Our target is a DUF4157 domain-containing protein from Methylobacteriaceae.

Target sequence: MSTADFQQQRVYDYEAAVVEPIAHFLLSRDDIRALVDRMCRLTGTPVPDIRFLGSTTIPCKAVVGPGVYRIDIADWGRTPPVVLHETAHLAQYADLAGRRELMARNHHGPVFVRLAIDIYSAFMDVDLDVLEKLATAHGVVFAPRRVNTTNFTSVSF

Starting binder: NIQEEIKEVLEKRGYFVDIPQGSDEEFREELEEFIESVENDEDEEFTEASQLEVEAYKEALEVVQ

Co-folded model of the target and the binder:
Amino acid sequence: MSTADFQQQRVYDYEAAVVEPIAHFLLSRDDIRALVDRMCRLTGTPVPDIRFLGSTTIPCKAVVGPGVYRIDIADWGRTPPVVLHETAHLAQYADLAGRRELMARNHHGPVFVRLAIDIYSAFMDVDLDVLEKLATAHGVVFAPRRVNTTNFTSVSF
Amino acid sequence: NIQEEIKEVLEKRGYFVDIPQGSDEEFREELEEFIESVENDEDEEFTEASQLEVEAYKEALEVVQ
């Protein structure tokens, strides 16, 4: 049974408190392209288009649809955590293999959070155990670590 | 809730859109700003795909009006 995005706010609260403070500096447009390219190469996902919104108030987003595979990054979201968050949605979407309906309305479910935490650990050099412990403390549910999952902790910026 | 209805409309048109937390008004405003941006943009390289995306958003916005 499909469920609504039951933990969306808790994920955002967790990211604001724990993840964003680790790397709250602004990236150039070129650095964002490079970060996205590196993440997509590591995760084996298609490289998306990047649309820069030039606004301080418009939300960032990830979009997939007919002829569209894109992230939209507003000026406020030109930070490693935000860029990685939106790119993680696209990575999950690309790795659907018959599970697209599980993602359709539950954008921040346990599988997404598993992927995002692994990516934050690998790209922001943060202890994966710490990220998991603090996610639990924020009431965020995440899938168990995958068997044979690539260890992203060996990746550096 | 209205956000879930909009997601359902978008899903039926084949779109995944991660739409930020906020009021229904903020969500609607984001979609309207995208529509305006595309319709005022003279860049032709995304015309066909962008028009389909705009049409999807316009249909979804009728749910809240």
């Amino acid at each position: 049974m499909s469920t609504a995005d039951f933990q969306q706010q808790r994920v955002y609260d967790y990211e604001a408190a724990v993840v964003e403070p680790i790397a709250h500096f602004l990236l150039s447009r070129d650095d964002i392209r490079a970060l996205v390219d590196r993440m997509c190469r590591l995760t084996g996902t298609p490289v998306p288009d990047i649309r820069f919104l030039g606004s301080t108030t418009i939300p960032c987003k990830a979009v997939v649809g007919p002829g569209v595979y894109r992230i939209d990054i507003a000026d406020w979201g030109r930070t490693p955590p935000v860029v990685l968050h939106e790119t993680a949605h696209l990575a999950q979407y690309a790795d659907l293999a018959g599970r697209r309906e599980l993602m359709a309305r539950n954008h921040h479910g346990p599988v997404f959070v598993r992927l995002a935490i692994d990516i934050y650990s690998a790209f922001m050099d943060v202890d994966l155990d710490v990220l998991e412990k603090l996610a639990t403390a924020h009431g965020v549910v995440f899938a168990p670590r995958r068997v044979n999952t690539t260890n992203f902790t060996s990746v550096s910026f | 809730n209205i956000q879930e209805e909009i997601k359902e409309v978008l899903e039926k048109r084949g779109y995944f859109v991660d739409i930020p937390q906020g009021s229904d008004e903020e969500f609607r405003e984001e979609l309207e700003e995208f529509i305006e941006s595309v319709e005022n943009d003279e860049d032709e390289e995304f015309t066909e795909a962008s028009q389909l995306e705009v049409e999807a958003y316009k249909e979804a916005l009728e749910v809240v009006q």

Every structure and every change in binding that follows comes from computation, not from experiment.

## E32R

We begin with E32R, which is predicted to impair binding. Neither glutamate nor arginine makes a lasting contact with the target from this spot in the binder's second helix, so contacts don't explain the result. The starting design remains the parent, the sequence we mutate next.

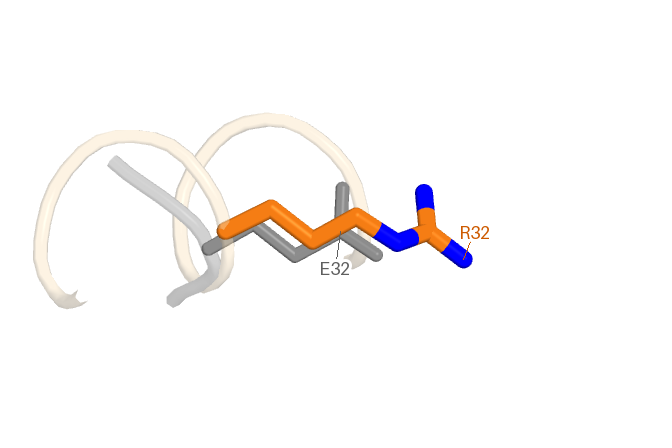
E32R, with no target residue near enough to draw; close-ups show old side chains in gray, new ones in orange and target residues in blue. Throughout, dashed lines are the polar contacts of just the one model drawn; only those that persist from model to model count as bonds in the text.

## Q21I

With Q21I, predicted binding is essentially unchanged. In the long loop after the binder's first helix, Q21 lies against the target's Q8 and Y12. Isoleucine keeps Q8, while the binder's P20 takes over Y12, which may even things out. We keep the parent.

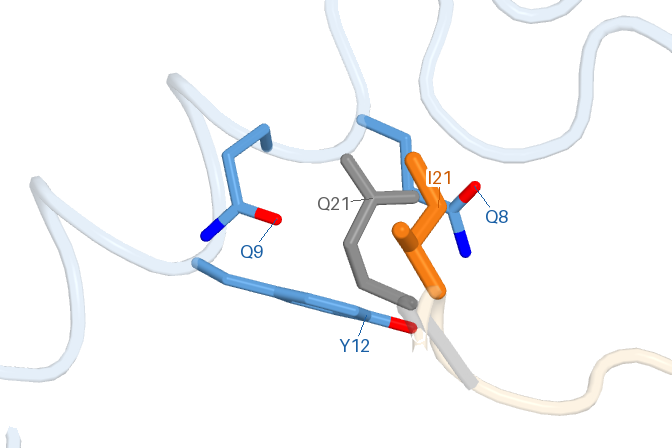
Q21I beside the target's Q8, Q9 and Y12.

## E11D/E33Q/L52Q

The triple mutant E11D/E33Q/L52Q is expected to be a stronger binder, and it becomes the parent. In the first helix, E11 touches the target's A104 and forms a salt bridge with R105; the shorter aspartate only grazes M103. In the second helix, position 33 rests against the target's I58 before and after, and in the third, position 52 just brushes P66 either way. No new contact accounts for the gain, and we can't credit any single mutation.

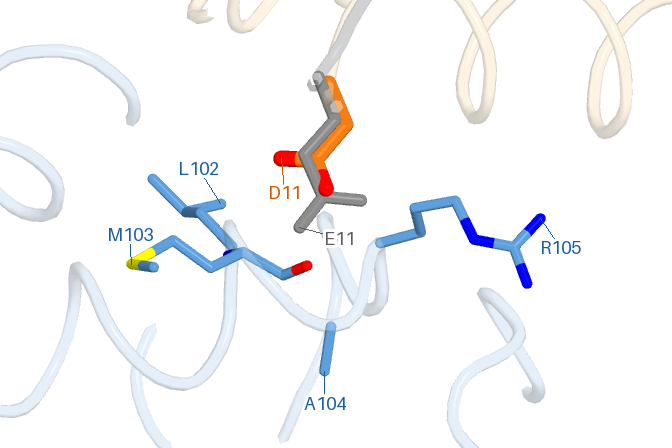
E11D near the target's L102, M103, A104 and R105.

## Y15F

Next comes Y15F, and it is predicted to impair binding. The loop tyrosine sits against the target's G65 and P66, and phenylalanine extends that contact to V63 and V68. Elsewhere, though, the binder loses the salt bridge from E4 to the target's R105 and the hydrogen bond from its I19 backbone to the target's Y12. Those losses may contribute, and wider local contact is clearly no guarantee. The parent stays.

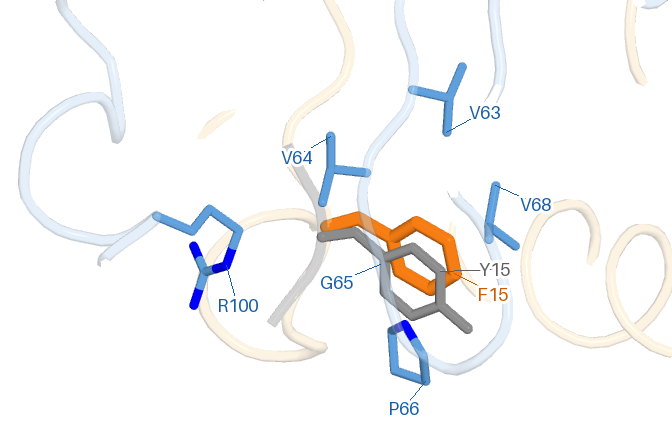
Y15F among the target's V63, V64, G65, P66, V68 and R100.

## E29K

E29K is predicted to leave binding about where it is. Like position 32, this site in the second helix has no persistent partner on the target, before or after. Here the charge reversal seems tolerated, but we don't carry it forward.

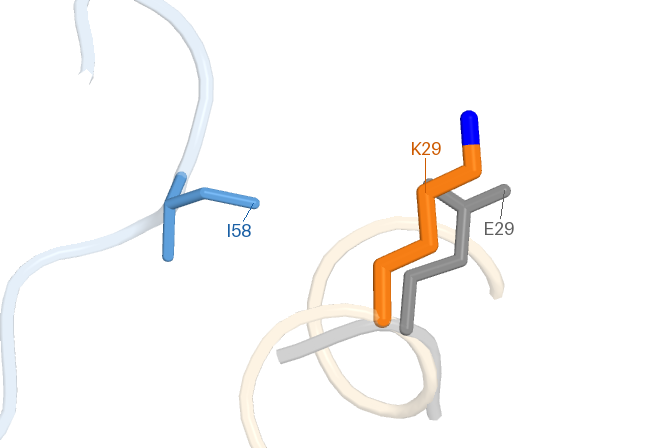
E29K with the target's I58.

## I19M/F46S/E53M

We expect I19M/F46S/E53M to be a much weaker binder. In the parent, the loop residue I19 nestles against the target's P59 and K61, and its backbone hydrogen-bonds to Y12. The binder's F46 leans on the target's R51, and E53, in the third helix, pairs with R70.

The mutant can't be placed reliably on the target, so its contacts are unknown. Serine lacks the ring and methionine can't form a salt bridge, which gives us plausible causes but no way to separate them. We set it aside.

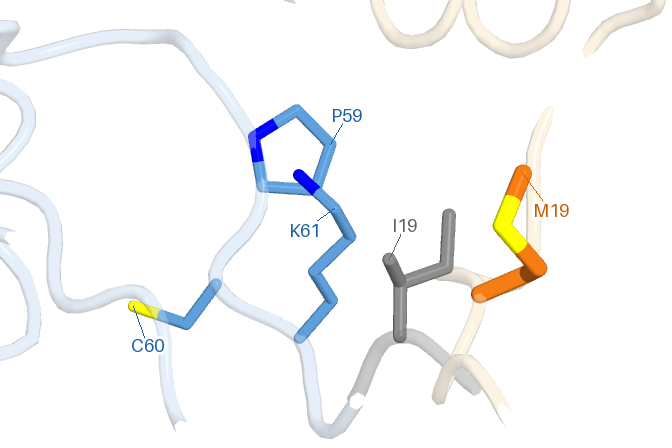
I19M near the target's P59, C60 and K61, with the mutant laid onto the parent's pose.

## D11V/G14L/Y15V

D11V/G14L/Y15V is predicted to impair binding severely, and again its position on the target is uncertain. In the parent, D11 skims the target's M103, G14 skims V64, G65 and P66, and Y15 covers G65 and P66. Glycine allows backbone angles that leucine disfavors, so the loop may be strained, or the missing ring at 15 may matter. The parent stands.

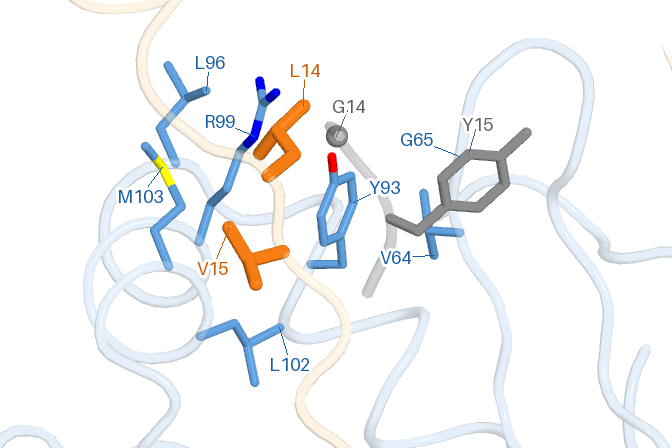
Y15V and G14L near the target's V64, G65, Y93 and M103, with the mutant laid onto the parent's pose.

## G14R/F16Q/P20V

For G14R/F16Q/P20V, the prediction is a weaker binder. R14 reaches the target's P66 but brings its positive charge close to R100. The parent's F16 is surrounded by the target's A62, V64, H89, Y93, L102 and H107. Glutamine keeps the backbone hydrogen bond with V64 and the Y93 contact, and hydrogen-bonds to H107. At 20, valine gives up proline's backbone bond to the target's Y12, gains backbone bonds to C60 and E86, and touches W76 and H85.

The binder also loses the D18 bond to H89 and the Q33 contact with I58. Charge repulsion at 14 and a polar group at 16 are both reasonable suspects. We stay with the parent.

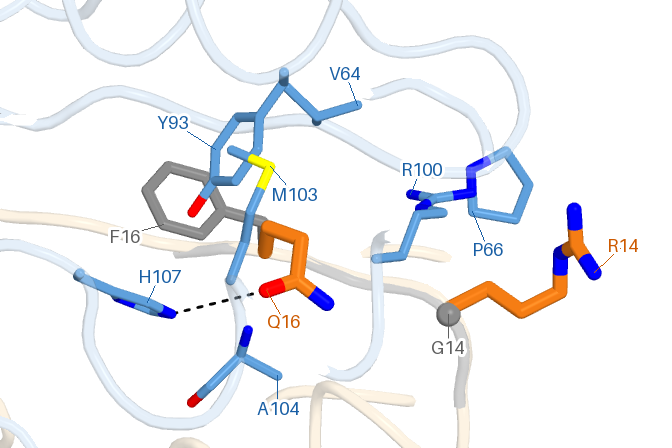
F16Q and G14R with the target's V64, P66, Y93, R100 and H107.

## Y15F/F16I

The pair Y15F/F16I is predicted to improve binding, so it becomes our parent. F15 covers the target's G65, P66 and V68. I16 touches less than phenylalanine does, but keeps Y93 and the backbone bond with V64. Farther away, the binder's F34 settles against the target's P59 and K61, and D41 forms a salt bridge with R51. Meanwhile the binder's E4, D18 and I19 lose their links to R105, A62 and Y12, respectively.

Remember that Y15F alone, on the same parent, goes the other way. That points to F16I, at least alongside F15. Isoleucine is nonpolar and well suited to an extended backbone, and it may let the binder sit differently along the target's strand.

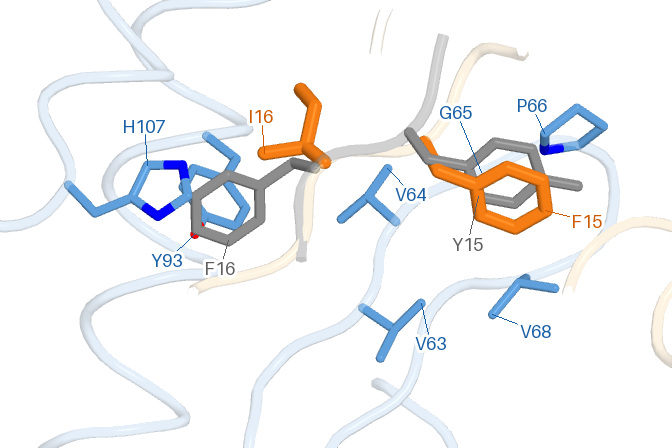
F16I and Y15F beside the target's V63 to P66, V68, Y93 and H107.

## F34Y

F34Y adds just a hydroxyl, and is expected to be a far weaker binder. From the second helix, F34 lies against the target's P59 and K61. Tyrosine keeps K61, leaves P59 for L53, and hydrogen-bonds to R51 and R70.

Around it, contacts shuffle: the binder's E8, P20 and S50 gain partners, while Q3, K7 and Q33 lose their links to the target's Q8, R105 backbone and I58. Perhaps satisfying the hydroxyl pulls the ring out of a better nonpolar seat. We keep F34.

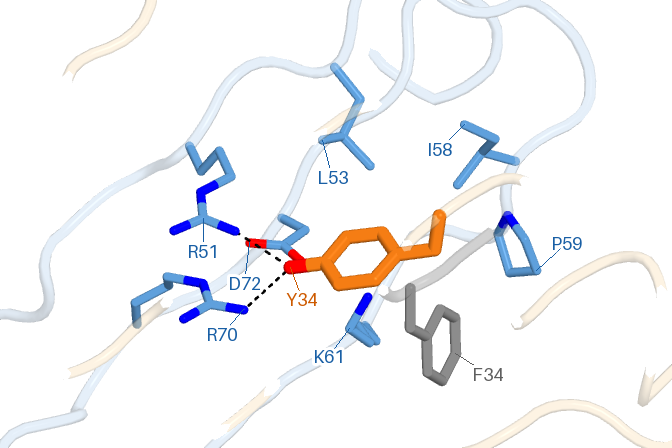
F34Y among the target's R51, L53, P59, K61 and R70.

## D18P

D18P is predicted to impair binding sharply. The loop aspartate hydrogen-bonds to the target's H89 and H107, despite sitting near the like-charged D5. Proline still touches both histidines but cannot make those bonds, and it also restricts the backbone. Either effect could outweigh the relief of repulsion and the added contact between the binder's F15 and the target's V63. Aspartate stays.

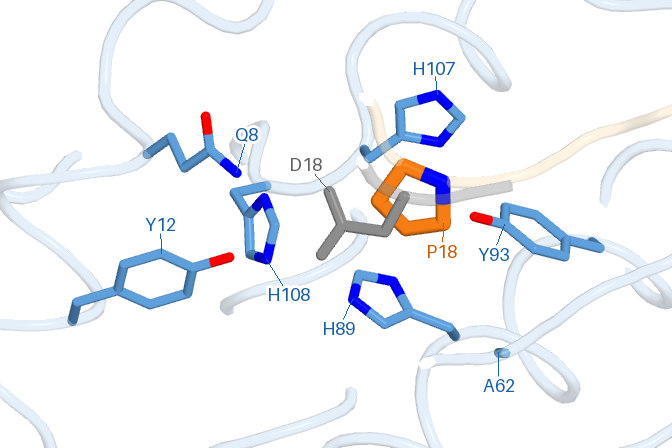
D18P with the target's Q8, Y12, H89, H107 and H108.

## D41Q

Now take D41Q, for which we expect a much weaker binder. In the loop after the second helix, D41 forms a salt bridge with the target's R51, and glutamine reduces that to a hydrogen bond. The binder's P20 and Q21 gain contacts, but Q3 loses the target's Q8 and F34 loses P59. The likely lesson is that R51 prefers a charged partner, and we retain D41.

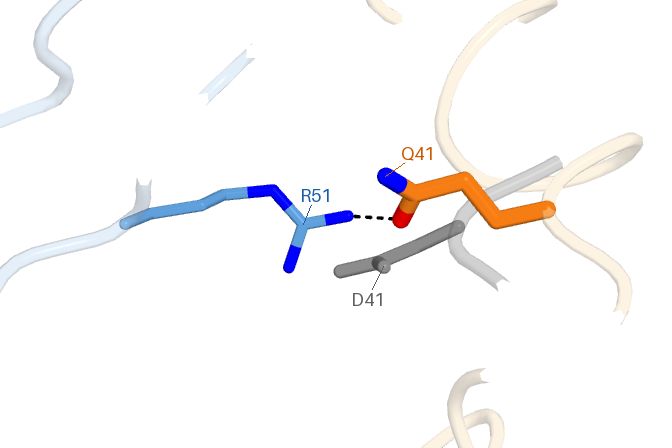
D41Q and the target's R51, with the parent laid onto the mutant's pose.

## Q3R/G14S

A large drop in binding is predicted for Q3R/G14S. In the first helix, Q3 hydrogen-bonds to the target's Q8, whereas arginine finds no regular partner. S14 goes beyond glycine's light touch, resting on the target's P66 and bonding through its backbone to R100.

The binder's F15, Q21 and Q33 pick up contacts, but K7 loses its bond to the target's R105 backbone, F34 loses P59 and A49 loses G67. We can't tell which mutation is responsible, and we adopt neither.

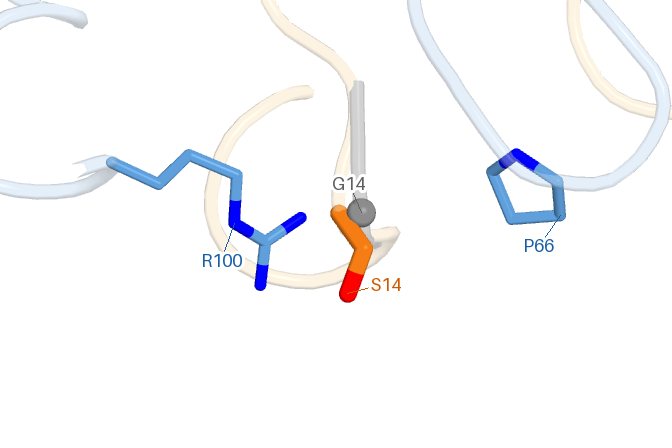
G14S next to the target's P66 and R100.

## K7Y

K7Y is predicted to improve binding, and we take it as the parent. From the first helix, K7 lies along the target's R105 and hydrogen-bonds to its backbone. Tyrosine keeps the contact without the bond, and the binder's Q3 lets go of the target's Q8. Why might that help? Lysine puts a positive charge beside arginine, while tyrosine offers a neutral ring, a good surface for arginine to lie against.

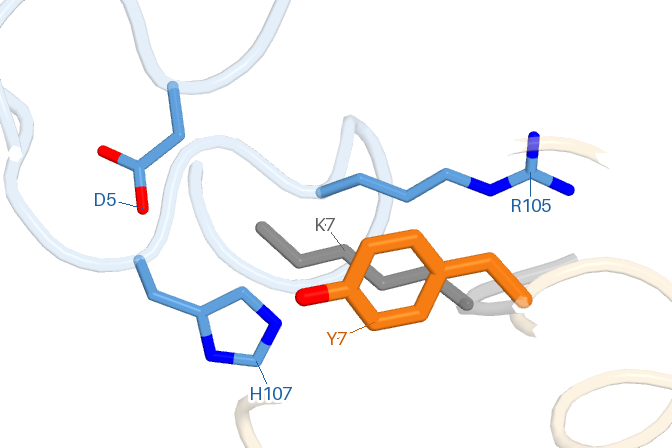
K7Y with the target's D5, R105 and H107.

## G22E

G22E is expected to be a far weaker binder. This loop glycine has no stable contact, and glutamate reaches the target's Q9. The binder's D11, which in this parent pairs with the target's R105, switches to R100, and I16 loses L102, although F15 and S37 gain contacts with V63 and K61. Such scattered changes suggest that glycine matters for the loop's shape. We leave it in place.

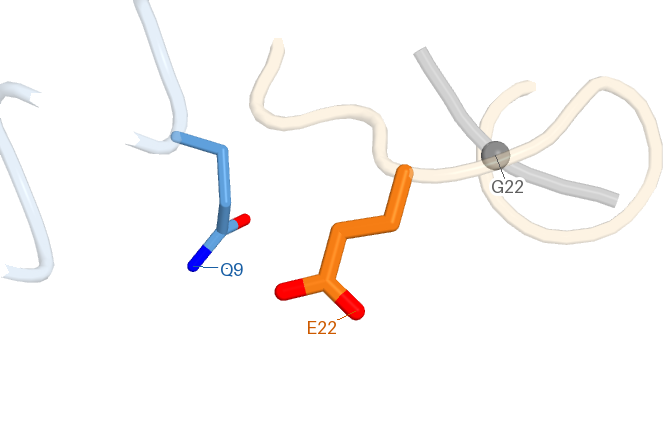
G22E beside the target's Q9.

## Q3K/E8D/F34Y

Q3K/E8D/F34Y is predicted to impair binding greatly. Q3 now hydrogen-bonds to the target's S2, which lysine merely brushes. Further along the first helix, D8 turns glutamate's faint contact with the target's R105 into a salt bridge. Y34 again leaves P59 and keeps K61, bonding to R51, R70 and D72.

The binder's E4, I19 and V38 also gain contacts, while A49 loses the target's G67. Given its earlier result alone, F34Y is the natural suspect, though this mutant doesn't isolate it. The parent is unchanged.

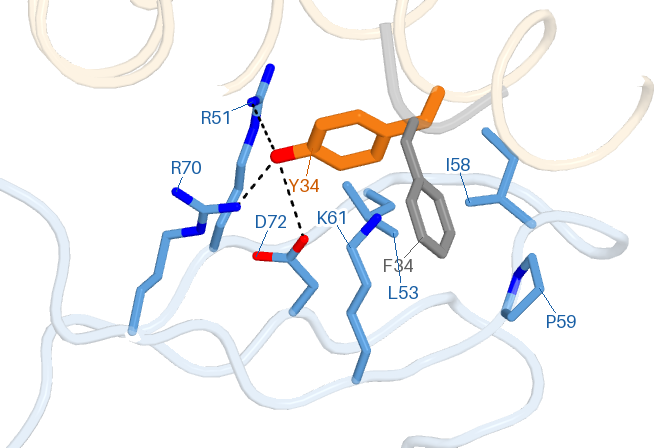
F34Y with the target's R51, P59, K61, R70 and D72.

## What the predictions favor

Our best design carries K7Y/E11D/Y15F/F16I/E33Q/L52Q. It is expected to be a much stronger binder than the starting design, and its interface is modelled with confidence.

Final binder: NIQEEIYEVLDKRGFIVDIPQGSDEEFREELEQFIESVENDEDEEFTEASQQEVEAYKEALEVVQ

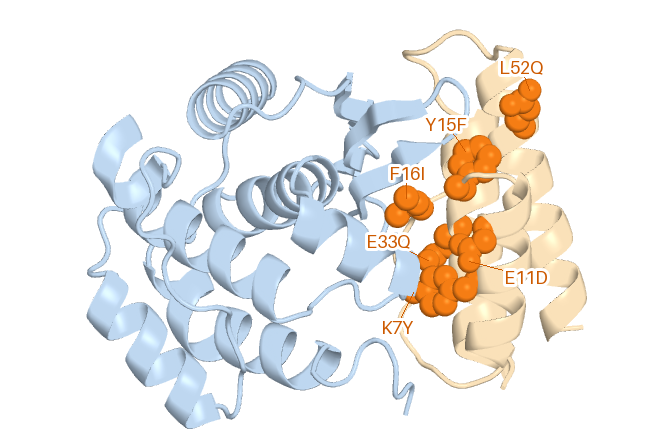
The final complex, with the target in pale blue, the binder in pale orange and side chains that differ from the start as orange spheres.

So what does this target want? The predictions favor a binder loop running along its strand, with the backbone of 16 bonded to the target's V64. Isoleucine suits 16, against Y93 and L102, when paired with phenylalanine at 15 over G65, P66 and V68. Position 18 favors aspartate over proline, probably for its hydrogen bonds, which in this design go to the target's Q8 and Y12.

Around that loop, the predictions favor tyrosine at 7 against the target's R105, phenylalanine at 34 against P59 and K61, and a negative charge at 41 for R51. The binder's D11, D43 and E53 also pair with target arginines, namely R105, R29 and R70, though none is tested alone.

They argue against tyrosine at 34, neutralizing 41, arginine at 32 and glutamate in place of G22. G14 is probably best left too, though it is only ever changed in combination. And be wary of judging a mutation by the bonds it adds: at 34, extra hydrogen bonds come with much weaker predicted binding.